User: What surface does this minibinder cover on its target, a putative Arf GTPase-activating protein from Entamoeba?

Target: MSEQPIDQTSFFSKEMEEPENQKCFDCGKNNPTWCSLNNGVYLCMNCAGIHRSYGVHISFVRSLTLDNFKPQQLVMMRLGGNKRAKEYFDIHPFDPPTYCVKYDCESADMYRRILKRKTCEETGEEYIEPPPWRPTRRMEINNNRPIVGGGTAISPDEIMSRRSNHCCSCCVIS

Starting binder: PPSREADLEYARYILRVLEGGIDPDYYFGGSFDYIIAYMRERLSPEDFAEFRARVERILAARAQ

Backbone model:
Amino acid sequence: MSEQPIDQTSFFSKEMEEPENQKCFDCGKNNPTWCSLNNGVYLCMNCAGIHRSYGVHISFVRSLTLDNFKPQQLVMMRLGGNKRAKEYFDIHPFDPPTYCVKYDCESADMYRRILKRKTCEETGEEYIEPPPWRPTRRMEINNNRPIVGGGTAISPDEIMSRRSNHCCSCCVIS
Amino acid sequence: PPSREADLEYARYILRVLEGGIDPDYYFGGSFDYIIAYMRERLSPEDFAEFRARVERILAARAQ
């Protein structure tokens, strides 16, 4: 039960009292200013950039200082946080298939479901069970690259030429 | 292929969320337009047209 936070800055200042939130969840760099909302973790700028390449269904990246958070999104970050994520993934390690990015795995999918369920319980929204996890792309034996197109032979040049911006938080089309 | 059924399952999931009156941008971790674009790429033209029509009907009903 939180008080009604006056604004987003006050909210995150309070969240940063937890020492685990003071370090990037992925790399440990101090003073993260970004987050992955649907995974409930705080990230440095570099790791947030990597997360933007994952796709919004795997990781939805927001800047703590440049983006506005809706109240329900603040609830999600309060119910998450790096400490709870660390406790979960210490027991349920990331287990991506060879061709998937780190957070495209069953354990991370389950954590996102748990976090969303808890958020819905607090906000009063109905939780809707998503379908069973499946990898973003089934790759028989191609490579360890995520593939955005349909074909298994799409070259990285072709994929990269279609990605003209690298700020997915500002881009709503994909 | 099994991917068509999986994609239809995901489309039905999106529709269930919308029917619940939930803010889709918040609920899907990002832009609802991004989710729609993803389904356009995954579904056949016929399946996408049906899916999009249902989305529009649900959103119109919510506007009342």

Advisor: Mainly the target loop from I128 to P131, which lies against the binder's first helix. The binder's central loop reaches target Q72, K116 and C120, and its second helix meets target V56. All structures and binding effects here are computed, not measured.

User: Binder V17 rests on target I128, and binder Y26 on target Q72. Does V17F+Y26T gain affinity over the start?

Advisor: No, predicted affinity falls sharply, and no reliable bound arrangement emerges. Phenylalanine may crowd I128, or threonine may fall short of Q72; the two effects cannot be separated.

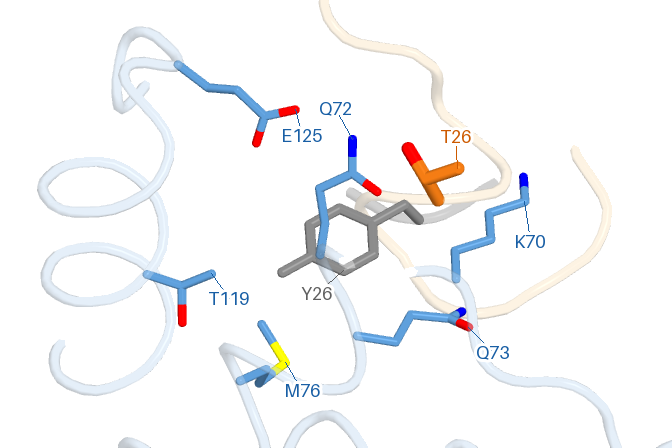
Y26T is overlaid on the starting pose near target Q72, with the old side chain gray, the new one orange and target residues blue. Throughout, dashed lines are the polar contacts of just the one model drawn; the text counts only contacts that most of the models share.

User: Y38, in the binder's second helix, grazes target T136. How would Y38R fare against the running best?

Advisor: Likely worse, with no dependable placement. Arginine may be unwelcome near the positive charge of target R134.

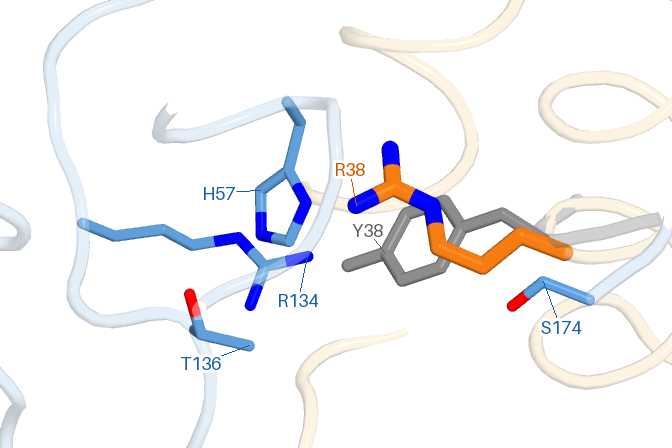
Y38R is overlaid on the starting pose beside target H57, R134 and T136.

User: Y10, in the first helix, lies against target P131. Estimate whether Y10I improves, impairs or maintains binding.

Advisor: It likely impairs binding, and the docking becomes uncertain. Aromatic rings stack well on proline, and branched isoleucine probably cannot supply that flat face.

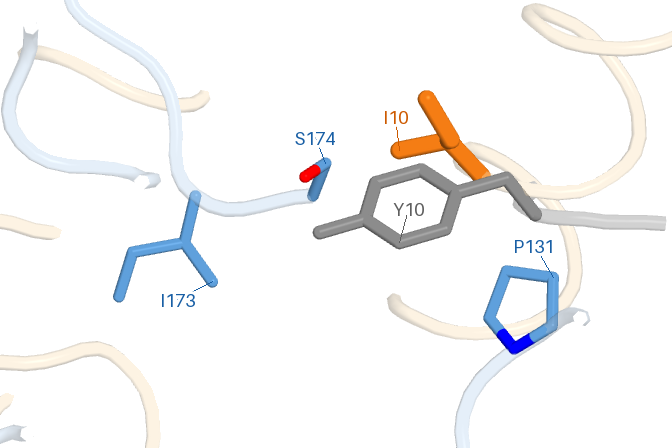
Y10I is shown with target P131, I173 and S174.

User: Binder loop residue D25 brushes target K70. Describe how D25Y binds compared with the running best.

Advisor: It is predicted to bind about equally. The binder shifts, and tyrosine also only skims K70, suggesting that the aspartate's charge adds little.

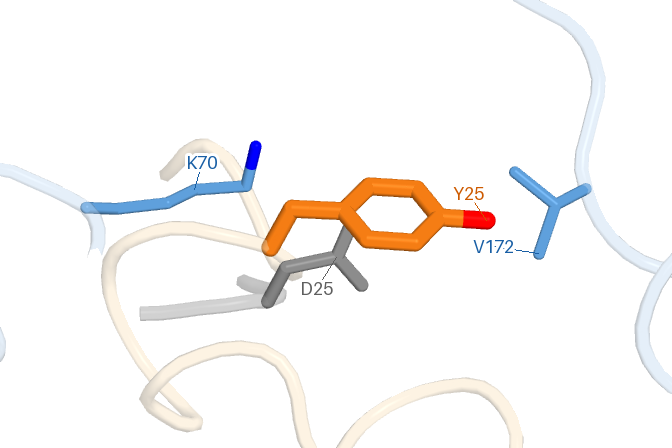
D25Y appears with target K70 and V172.

User: A6 in the first helix just reaches target R134, and G30 in the binder loop just reaches target F60. Is A6E+G30S better, worse or the same?

Advisor: Worse in the prediction, without a trustworthy pose. The loop may need glycine's flexibility, but the glutamate could equally be responsible.

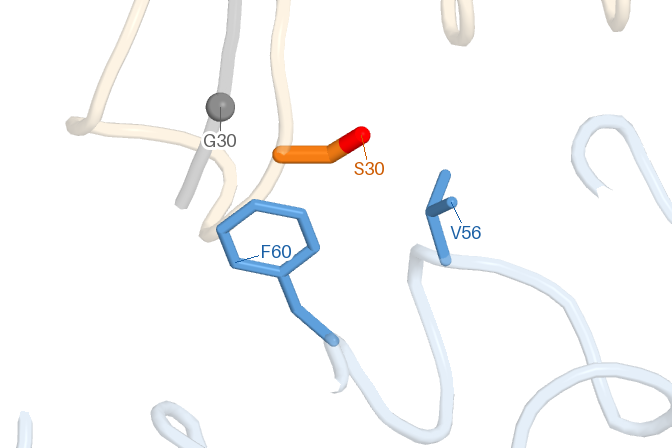
G30S is shown near target V56 and F60.

User: Binder loop residue Y27 nestles against target K116, C120 and I128, with hydrogen bonds from its backbone to K116 and to the backbone of I128. Claim: Y27R beats the running best. Agree or disagree?

Advisor: Disagree; modelled binding is far worse, and the mutant finds no settled position. Arginine probably cannot reproduce the ring's fit, and it brings positive charge close to K116.

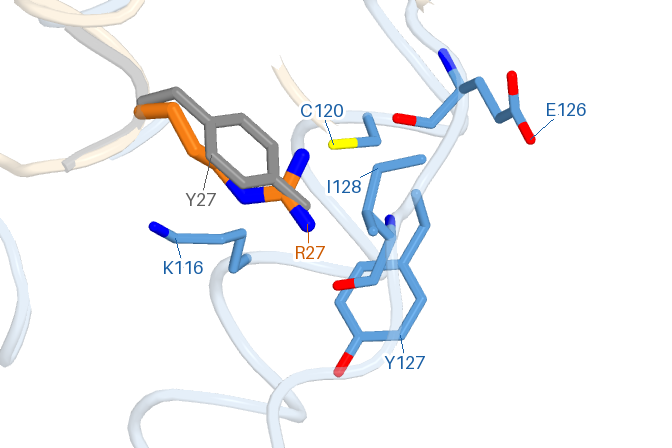
Y27R is superimposed on the starting pose among target K116, C120 and I128.

User: Y13, in the first helix, spans target I128, E129, P130 and P131. Does Y13V raise affinity?

Advisor: No, computed affinity drops steeply, leaving no credible complex. Valine is presumably too short to cover this proline-rich stretch.

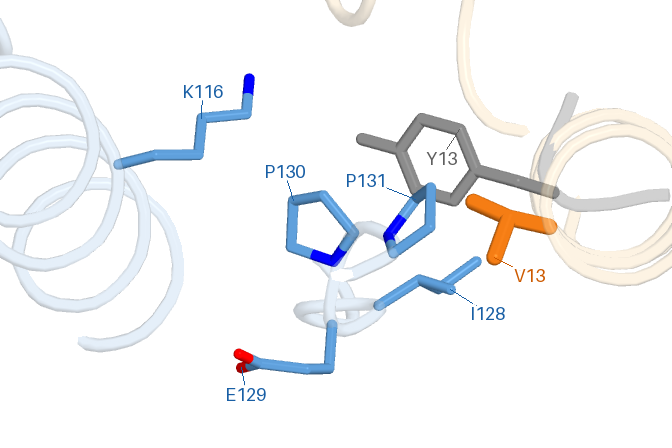
Y13V faces target I128 through P131.

User: D33, in the second helix, has no consistent target contact. Were the binder to carry D33M, how would it fare?

Advisor: Likely on par with the running best. In a shifted pose, methionine meets the nonpolar target residues P156 and I159, yet this extra contact brings no evident benefit.

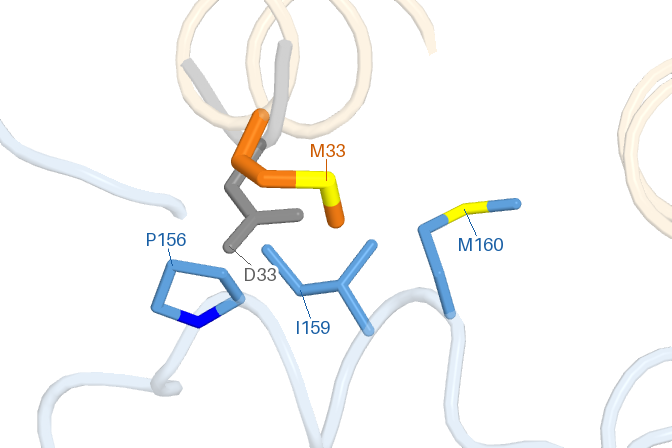
D33M is shown by target P156 and I159, with the old binder overlaid on the new pose.

User: Its neighbour, binder Y34, leans on target V56 and S174. Estimate the effect of Y34A.

Advisor: It likely maintains binding. Alanine hardly reaches V56, but the binder moves and its Y38 settles on that valine, which may compensate for the missing ring.

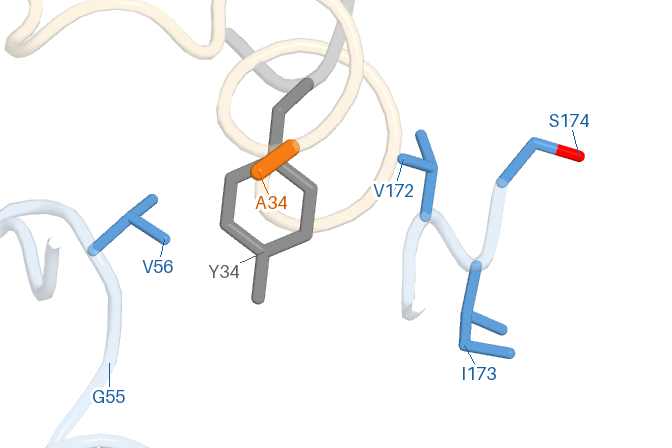
Y34A appears beside target V56 and S174.

User: In the binder loop, I22 sits against target I128 and F28 grazes target K116. How does I22A+F28P bind compared with the running best?

Advisor: More weakly, by prediction, and its placement is unresolved. Alanine may leave I128 less covered, while proline could distort the backbone next to binder Y27. Neither edit is tested alone.

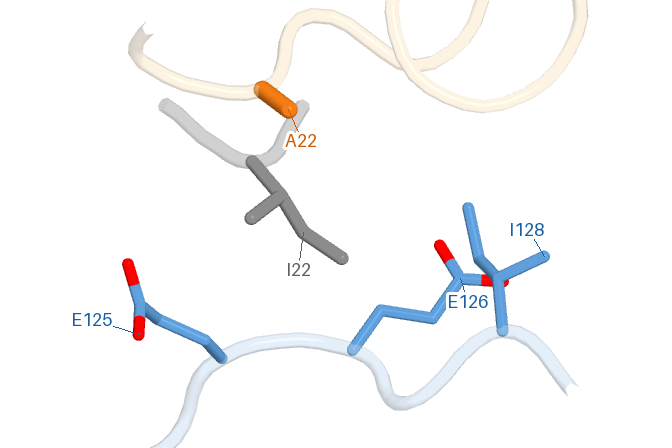
I22A is shown with target E125, E126 and I128.

User: D7, in the first helix, makes no lasting contact with the target. Is D7Y better, worse or the same?

Advisor: It is predicted to be worse, with no convincing bound arrangement. The contacts do not explain this.

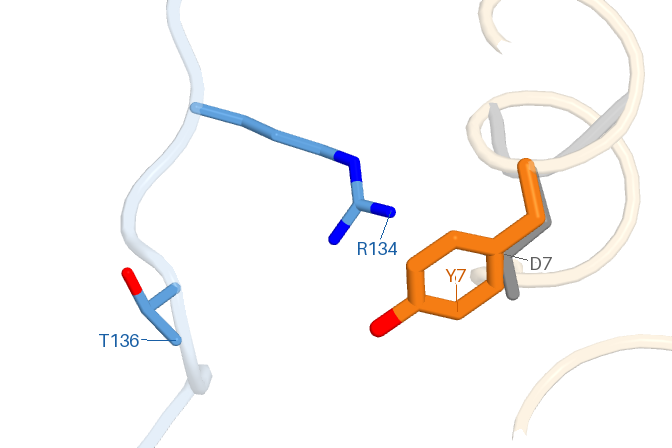
D7Y is overlaid on the starting pose near target R134 and T136.

User: R4, near the binder's N terminus, has no stable target partner, and loop residue G29 brushes target F60. Claim: R4S+G29L is a better binder. Agree or disagree?

Advisor: Agree, it is expected to bind better, and it replaces the start as the running best. S4 still has no partner. With the binder repositioned, L29 lies against target M76 and its backbone hydrogen-bonds to target Q73. Added nonpolar contact is a plausible reason, although neither edit can be credited separately.

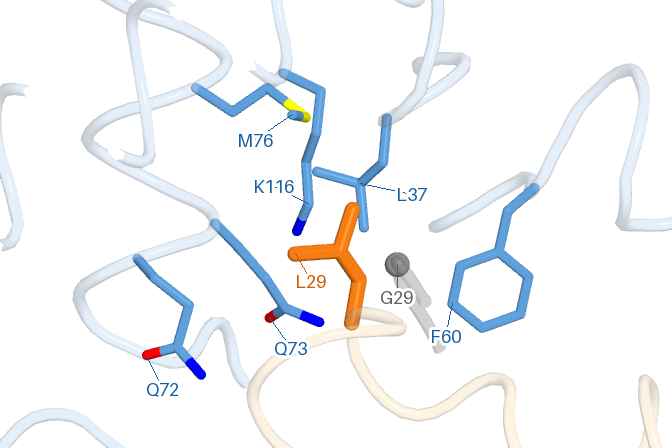
G29L is shown among target F60, Q73 and M76, with the old binder overlaid on the new pose.

User: I35, in the second helix, only skims target V56. Is I35E a gain-of-affinity edit on top of R4S+G29L?

Advisor: Yes, predicted affinity improves greatly, so the edit is kept. E35 hydrogen-bonds to target H57. As the pose adjusts, binder Y10 also bonds to H57 and the binder's D25 backbone bonds to target K70, while binder Y26 and S31 lose contact with target E125 and F60, respectively. A carboxylate can accept a hydrogen bond from histidine, which isoleucine cannot, and this probably helps anchor the helix.

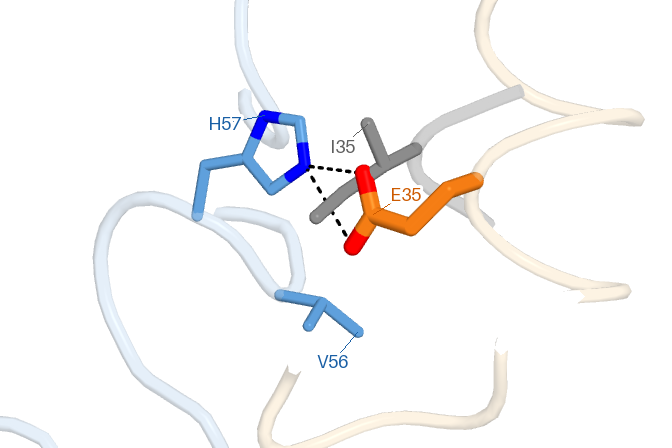
I35E appears next to target V56 and H57.

User: Binder Y27 now packs against target K116 and I128 and keeps its hydrogen bonds to them. How would Y27D fare against the running best?

Advisor: Likely far worse, with no reliable docking. Since either charge is poorly tolerated here, losing the tyrosine's packing and hydrogen bonding is the likelier common cause.

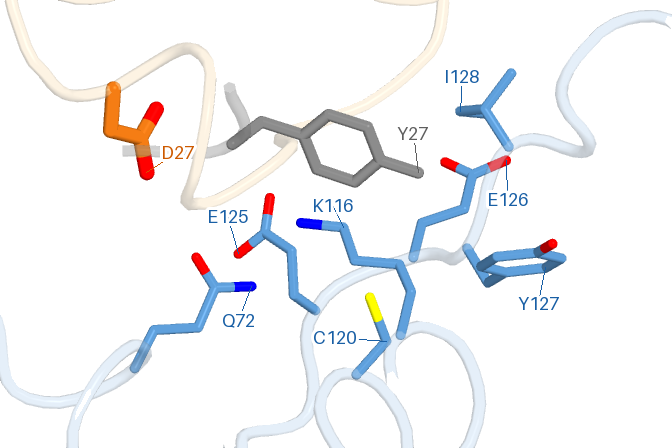
Y27D is superimposed on the earlier pose among target K116, E125 and I128.

User: In the first helix, E9 touches target P131 and forms a salt bridge with target R134, while V17 rests on target I128. Estimate what E9A+V17K does to binding.

Advisor: It likely impairs binding severely, and no clear pose remains. Alanine cannot form the salt bridge, and lysine puts a charge against a nonpolar side chain. Either or both could account for the loss.

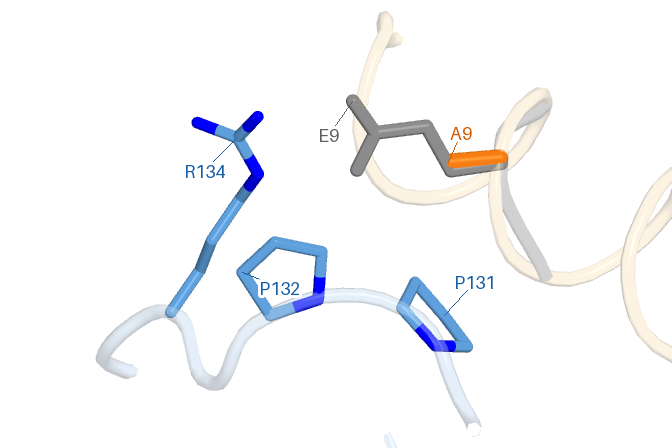
E9A is overlaid on the earlier pose beside target P131, P132 and R134.

User: G20, late in the first helix, lightly touches target E126. Describe how G20A binds compared with the running best.

Advisor: It is modelled to bind more tightly and becomes the running best. The binder shifts, and alanine grazes target E126 and I128. Such faint contacts explain little; alanine may instead steady the helix, a shape it favors more than glycine does.

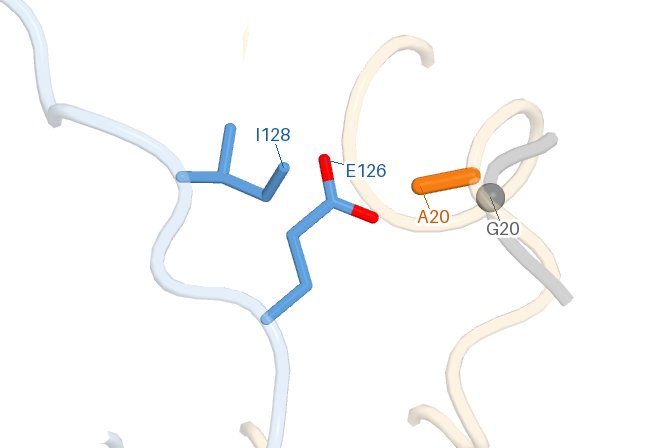
G20A is shown with target E126 and I128.

User: Which design is best overall?

Advisor: The mutant carrying R4S+G20A+G29L+I35E, which has a confidently modelled interface and is predicted to bind far better than the start.

Its sequence: PPSSEADLEYARYILRVLEAGIDPDYYFLGSFDYEIAYMRERLSPEDFAEFRARVERILAARAQ

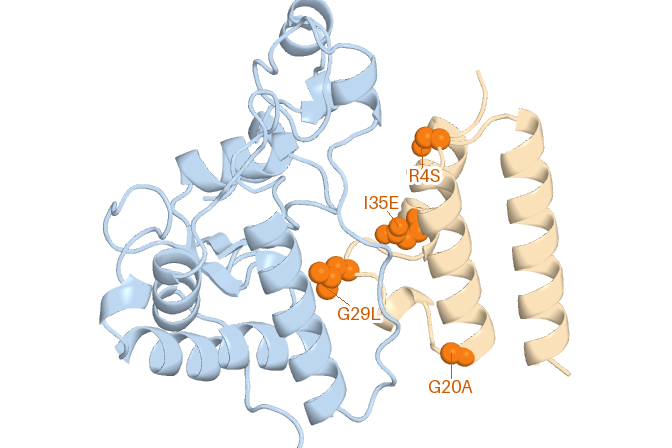
The final complex shows the target in pale blue and the binder in pale orange, with side chains that differ from the start as orange spheres.

User: What does this target want from a binder?

Advisor: The predictions favor tyrosines at binder positions 10, 13 and 27: Y10 against target H57 and P131, Y13 along target I128 to P131, and Y27 between target K116 and I128. They also favor glutamate at 35 as a hydrogen-bond partner for target H57, and alanine over glycine at 20.

With support only from paired edits, they lean toward aliphatic V17 and I22 around target I128, acidic E9 by target R134, Y26 on target Q72, and leucine at 29, which ends up against target N38 and F60.

Binder positions 25, 33 and 34 tolerate the edits tried. The predictions argue against replacing the rings at 10 and 13 with branched aliphatic side chains, putting either charge at 27, or introducing arginine at 38 or tyrosine at 7.